A minibinder for a strand edge on Enhancer of rudimentary homolog

An exposed strand edge offers a partner backbone hydrogen bonds, but water offers them too, so recognition also depends on the side chains around it. On Enhancer of rudimentary homolog from Coccomyxa, such an edge lay among helices that mixed hydrocarbon surface with acidic and basic groups. A binder had to cover the first while accommodating the others. All structures and binding effects described here were computed, and none was measured.

The target sequence was: MEKSHTIVLIQRTQAKNSRTFLDYESLSGAVDGICALFERDLKEKYPHQRELTYDVQQLFTWLDRLHDLSALVFDARLTAYLPFNKAWVKEKMLKQLQRQAGVR

The starting binder, of 88 residues, was: MIEELLKKLDEAASNEDKKELEKVIEELIKEADEDDKEFLEDILEQIRNYSLQRTVREGDGSFVPFGFSINWSKIRKFVKFIKKILNQ

Predicted structure:
């Protein structure tokens, strides 16, 4: 599942024209991509900051403000995409960030 | 028993030993009454899962990964709160 093709479905606001999707070669890449979207929003909010620090709670608060977020993850055994909600995506994001940090 | 665990809690926080801190809170949960268990479990989740910080820095027009850290200020506030509640 970590290396499965993953499609992230996002609706940023209530407006239907804010719907988009992003595809990634892996769940790991999808998590990195979602973090990058948040970090881009941070850059727009703080355009003169060369370095920013945020915690997981700020990231998840940002995710909760999105009108909608879900993922479709390819399962090779089923030859099908499985749908997952925001709570599942948050859990995978936390695990990946912890692994990247080398949390003991 | 609780007094000893609170001393260990202070020591783990002072040493910035997050893994030991989590273990001590788990032991406090085993010793606690039902109301305190829920409170301690919530704090444990905050320390375990939500104290992680990520730092990004400016690269080619966007932010790129730079590093990670643990929000020990946040953790120390939770340690003080545990002591306040359990020392009543």
């Amino acid at each position: 599942m970590e290396k499965s093709h993953t499609i992230v479905l996002i609706q940023r606001t209530q407006a239907k024209n804010s719907r988009t999707f992003l595809d990634y070669e892996s769940l790991s890449g999808a998590v990195d991509g979602i973090c990058a979207l948040f970090e881009r929003d941070l850059k727009e909010k703080y355009p003169h900051q060369r370095e920013l620090t945020y915690d997981v709670q700020q990231l998840f608060t940002w995710l909760d403000r999105l009108h909608d977020l879900s993922a479709l993850v390819f399962d090779a055994r089923l030859t099908a995409y499985l749908p997952f909600n925001k709570a599942w995506v948050k859990e995978k994001m936390l695990k990946q960030l912890q692994r990247q940090a080398g949390v003991r | 028993m609780i007094e000893e665990l609170l001393k260990k809690l202070d020591e783990a926080a002072s040493n910035e030993d997050k893994k030991e801190l989590e273990k001590v809170i788990e032991e406090l949960i085993k010793e606690a009454d039902e109301d305190d268990k829920e409170f301690l479990e919530d704090i444990l989740e905050q320390i375990r899962n939500y104290s992680l910080q990520r730092t990004v820095r400016e690269g080619d027009g966007s932010f790129v990964p730079f590093g990670f850290s643990i929000n020990w200020s946040k953790i120390r506030k939770f340690v003080k709160f545990i002591k306040k509640i359990l020392n009543q």

The binder's first strand paired its L52, R54, V56 and E58 with the backbone of target V56, Y54, L52 and R50, respectively. Its second strand laid F63 and F68 against the flanking target helices. Each mutant was compared with the baseline, meaning the best design up to that point.

R54H, in the binder's first strand, was expected to weaken the complex. Arginine had formed a salt bridge with target E39 and packed against target Y54 and L97. Histidine kept the backbone pairing and hydrogen bonded to E39 and Y54, but lost the salt bridge and the L97 contact. A shorter, mostly neutral side chain was probably a poorer partner for the carboxylate, and a new salt bridge from binder K74 to target D55 did not make up the difference.

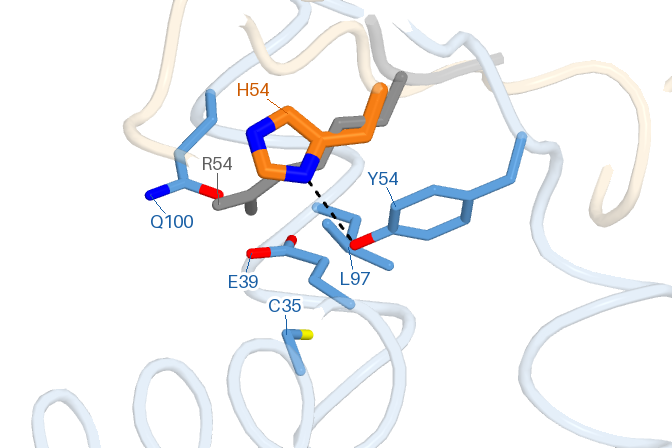
R54H beside target E39, Y54 and L97, with the old side chain gray, the new one orange and target residues blue. Throughout, dashed lines are the polar contacts of just the one model drawn; the discussion ignores those that don't recur across predictions.

For F68V, in the second strand, the model expected binding to rise. Valine touched the same target residues as phenylalanine, L97, Q100 and A101, so the large ring was dispensable. Elsewhere, binder R54 traded target L97 for packing on C35 and a hydrogen bond to Y54, and binder K74 bridged to target D55. Valine's preference for strands or these readjustments may have helped, though the contacts did not single out a cause. F68V entered the baseline.

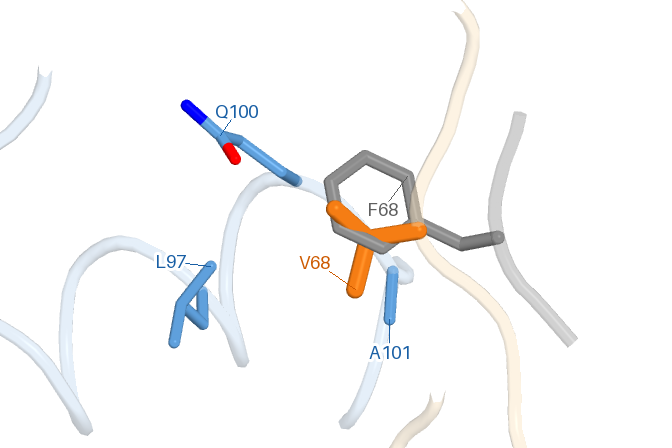
F68V with target L97, Q100 and A101.

Given F63E, also in the second strand, predicted binding was greatly diminished. The phenylalanine had lain against target L42 and L52 and alongside E39, K43 and Q49. Glutamate found no lasting contact, while binder V56 lost its packing on target L52 and binder E58 lost its salt bridge to target K43. The ring appeared to anchor this end of the interface, on a surface ill suited to a strongly hydrated carboxylate.

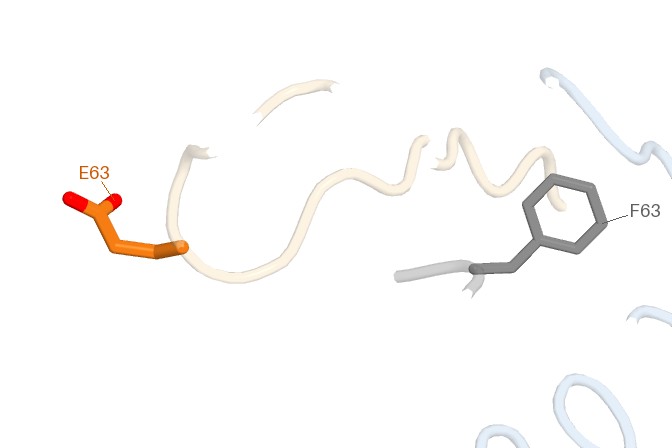
F63E, with the old binder laid onto the new pose and no target residue near enough to draw.

As far as predicted binding went, K74E, in the binder's fourth helix, was detrimental. Lysine had formed a salt bridge with target D55, and glutamate put a negative charge beside that same aspartate. Exchanging attraction for repulsion was the likely cost.

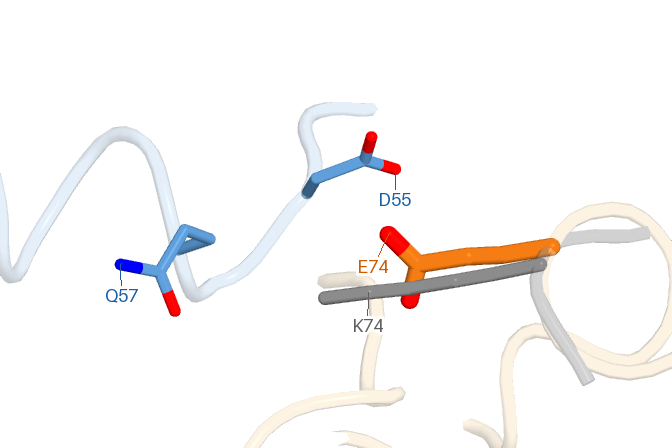
K74E with target D55 and Q57.

Q53I, in the first strand, was expected to leave the complex about as stable as before. Glutamine had rested on target T53, and isoleucine touched both T53 and Y54. The extra hydrocarbon contact brought no evident advantage, which suggested that this position did not need a polar group and gained little from a nonpolar one. The baseline kept glutamine.

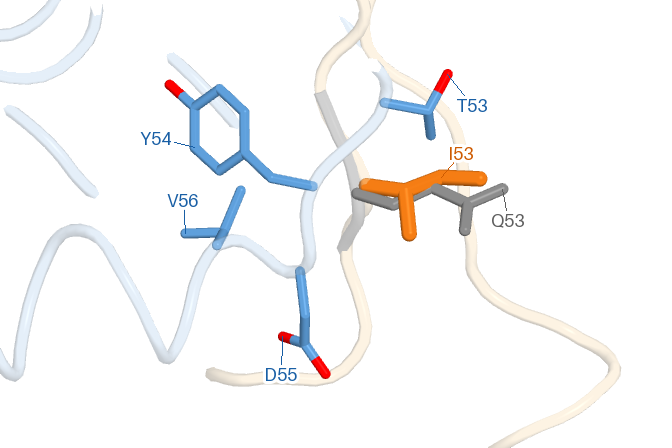
Q53I with target T53, Y54 and D55.

For L52I+R57T+E58K+V68E, spread over both binder strands, the model expected binding to fall steeply. Isoleucine preserved the contacts of leucine and added target A101. Threonine, however, gave up the salt bridge from binder R57 to target E51. Lysine at 58 gave up the bridge to target K43, although it hydrogen bonded to the backbone of target P47, and glutamate at 68 no longer packed on target L97. Broken charge pairs and a charge on a nonpolar patch were plausible causes, but their shares could not be separated.

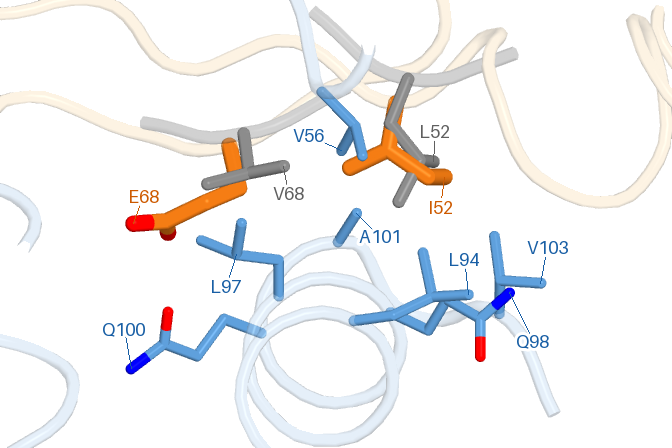
L52I and V68E with target V56, L97, Q98, Q100 and A101.

Given F63K, the model expected much poorer binding. Like glutamate, lysine made no persistent contact where the ring had covered target L42 and L52, and the salt bridge from binder E58 to target K43 again disappeared. Since both charges fared so badly, the loss of a broad nonpolar face probably mattered more than the sign of the charge.

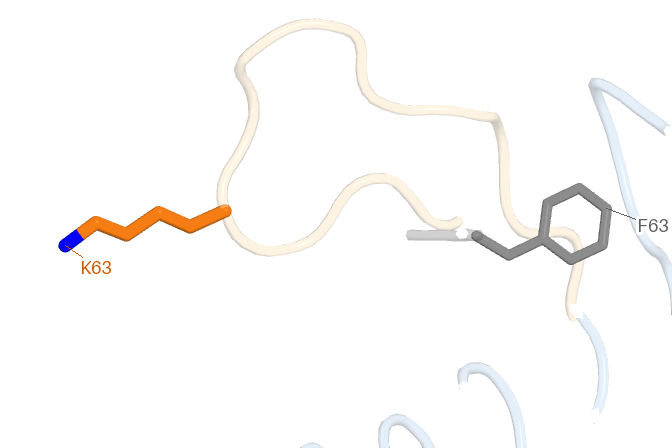
F63K, with the old binder superposed on the new pose and no target residue within drawing range.

In its predicted effect on binding, R54K was roughly neutral. Lysine lost arginine's packing on target C35 and its side-chain hydrogen bonds to target Y54 and Q100. It retained the backbone pairing, the packing on Y54 and the salt bridge to target E39. Set beside the histidine mutant, this suggested that a positive charge able to reach E39 was the useful feature. Arginine stayed in the baseline.

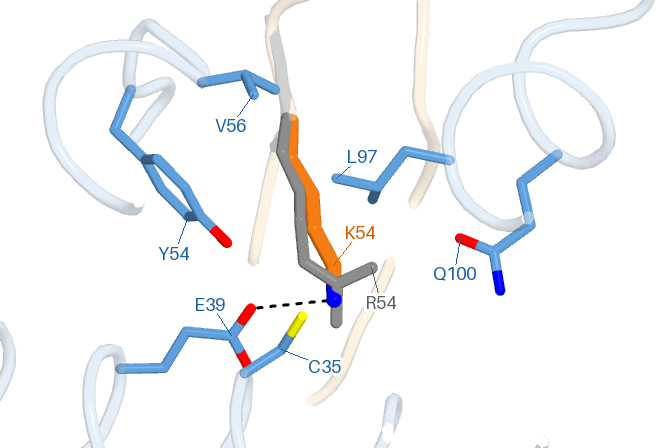
R54K with target C35, E39, Y54 and Q100.

T55S, in the first strand, was expected to make little difference to the complex. Serine kept the hydrogen bond to target T53 but, lacking threonine's methyl group, no longer packed on target E51, which binder F66 now touched. The methyl group thus seemed expendable, and the edit was not retained.

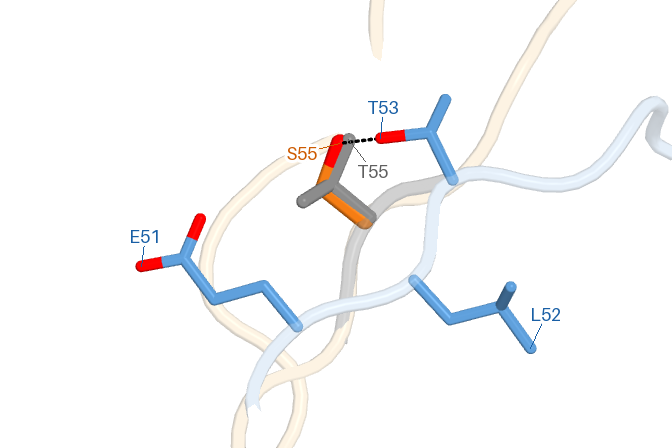
T55S with target E51, L52 and T53.

For R54Y, the model expected binding to fall. The tyrosine packed on target Y54 and L97 and hydrogen bonded to the L97 backbone, but it could not replace the salt bridge to target E39. Binder L52 also lost its backbone pairing and packing with target V56. As with histidine, a ring seemed a poor substitute for a long cation, and here its bulk may also have disturbed the strand pairing.

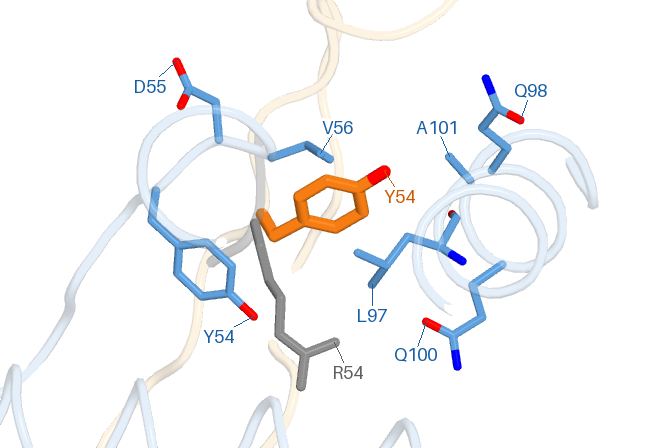
R54Y with target Y54, V56 and L97.

Given Y50I+Q53H+R54H+G61D, predicted binding was sharply diminished. In the baseline, binder Y50 in the third helix had touched target L94, Q53 had rested on target T53, R54 had bridged to target E39, and the loop residue G61 had grazed target K43. The model could not place the mutant reliably, so there were no new contacts to interpret. R54H had been unfavorable alone on an earlier baseline, but the size of this loss could not be assigned to any one edit.

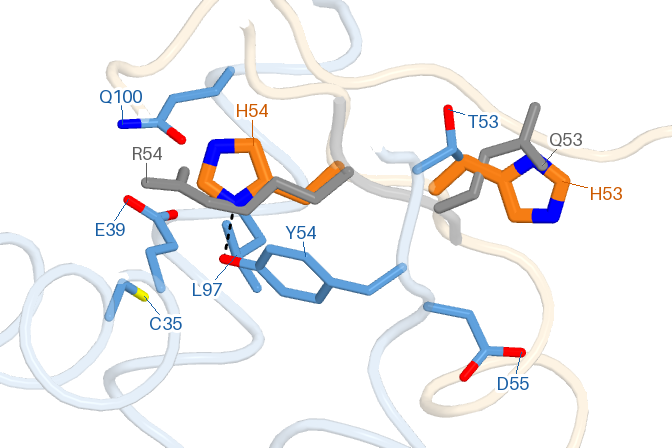
R54H and Q53H with target E39, T53, Y54 and D55.

As far as predicted binding went, F63Y was about neutral. Tyrosine preserved the ring's packing on target E39, L42, K43 and L52, and added hydrogen bonds to the backbone of target Y46 and Q49. These brought no clear gain, perhaps because they only replaced bonds to water. The result supported the view that the ring was what counted, and phenylalanine remained.

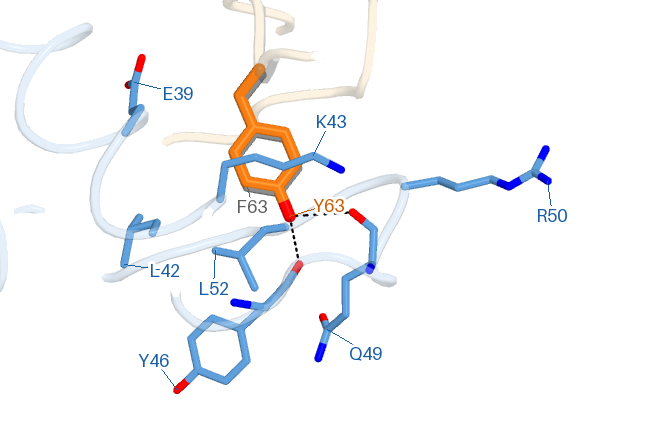
F63Y with target E39, L42, K43, Y46, Q49 and L52.

N49S, in the third helix, was expected to leave the complex essentially unchanged in strength. Asparagine had packed on target L94 and hydrogen bonded to target Q98. Serine lost the packing and met Q98 through a backbone hydrogen bond. The amide side chain apparently contributed little, and the baseline stood.

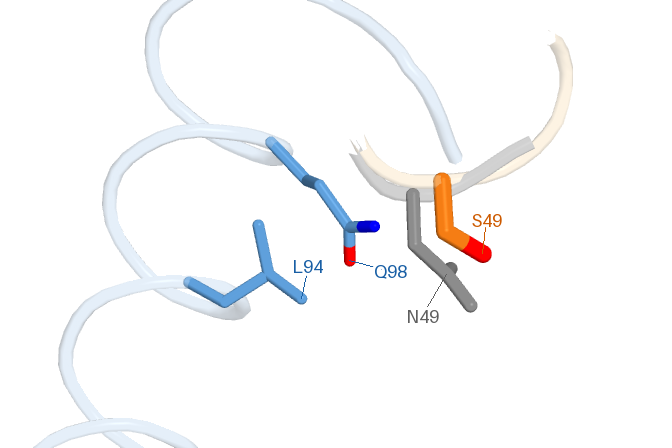
N49S with target L94 and Q98.

For R48E, one residue earlier in that helix, the model expected binding to rise. Arginine had only brushed target Q98, and glutamate lay just as lightly against L94 and Q98. The larger change was at binder N49, which left L94 and formed backbone hydrogen bonds with target V56 and Q57. The gain may have come from this repositioning, although the contacts did not show why reversing the charge would cause it. R48E joined the baseline.

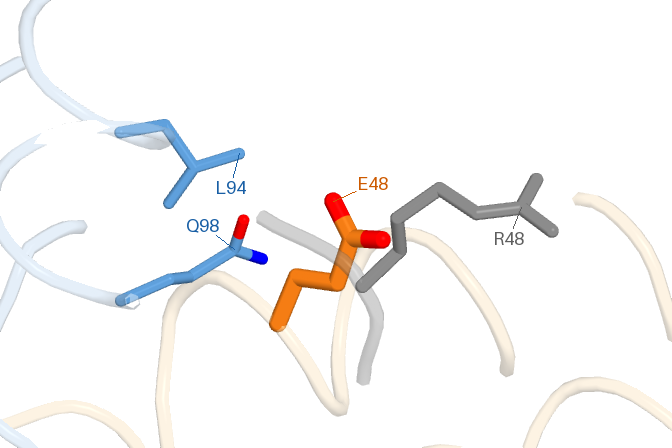
R48E with target L94 and Q98, the old binder laid onto the new pose.

Given K23D, in the binder's second helix, the model expected binding that was practically unaltered. Neither lysine nor aspartate held a contact with the target, which presumably explained why the charge mattered so little. The baseline was unchanged.

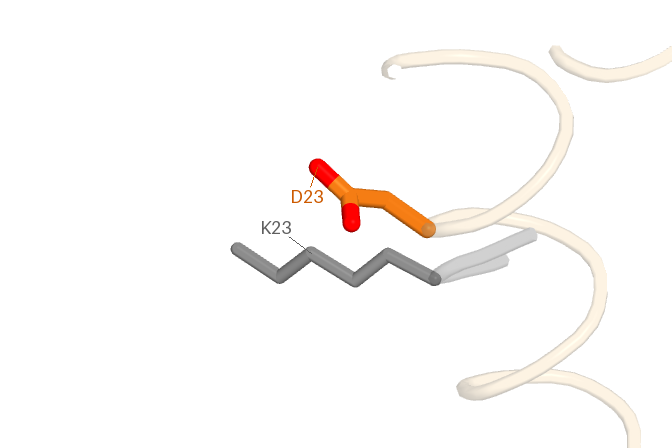
K23D, with no target residue close enough to be drawn.

In its predicted effect on binding, K18Y+K23D+N49A+Q53N was beneficial. In the second helix, K18 had skimmed target Q98, whereas tyrosine packed on target V103, and D23 again made no lasting contact. Alanine at 49 shed asparagine's side-chain hydrogen bond to target Q57 but kept the backbone bonds to target V56 and Q57. Asparagine at 53 touched only target T53, where glutamine had by then also reached Y54 and D55. New nonpolar contact and alanine's preference for helices could both have helped. Only K23D had been tested alone, with little effect, so no single edit could be credited. All four were kept.

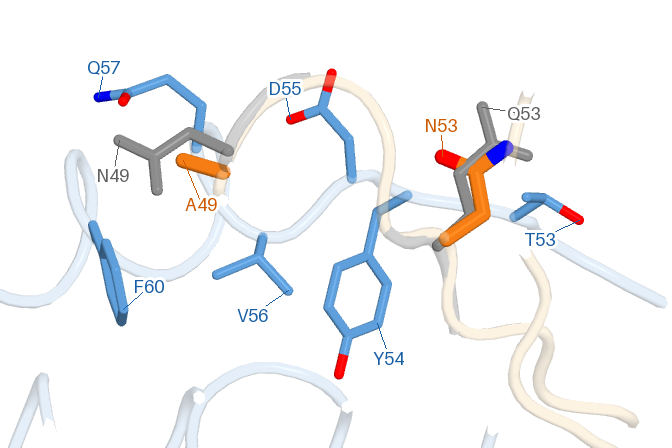
N49A and Q53N with target T53, Y54, D55, V56 and Q57.

That mutant was the best design overall. It carried K18Y+K23D+R48E+N49A+Q53N+F68V and was predicted to bind far better than the starting binder, with a confidently modelled interface.

Its sequence was: MIEELLKKLDEAASNEDYKELEDVIEELIKEADEDDKEFLEDILEQIEAYSLNRTVREGDGSFVPFGVSINWSKIRKFVKFIKKILNQ

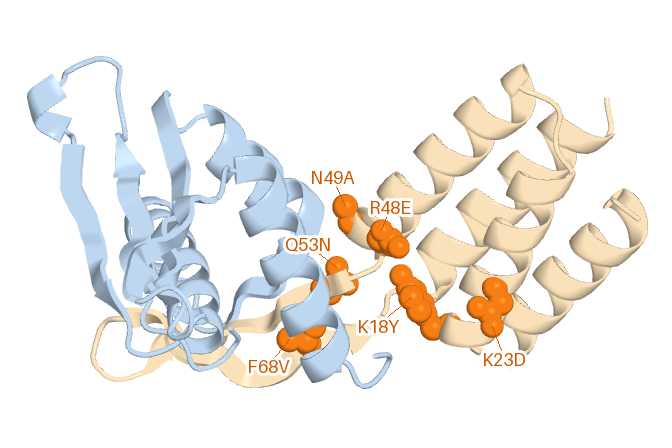
The whole final complex, with the target pale blue, the binder pale orange and side chains that differ from the start as orange spheres.

Taken together, the predictions favored a binder that paired its backbone along target R50 to V56, extended those bonds to Q57, and matched the chemistry on either side. Binder position 63 needed an aromatic ring, phenylalanine or tyrosine, over target L42 and L52. Position 54 was best served by arginine or lysine facing target E39, and position 74 by lysine rather than glutamate beside target D55. At 68, compact valine was preferred to phenylalanine against target L97, Q100 and A101. Glutamate was favored over arginine at 48, apparently for an indirect reason, while 23, 49, 53 and 55 tolerated the single edits tried.

Evidence from combined edits alone supported tyrosine at binder 18 against target V103, and the salt bridges from binder R57 and E58 to target E51 and K43. The clearest things for a designer to avoid, on these predictions, were either charge at binder 63, histidine or tyrosine at 54, and an acid at 74.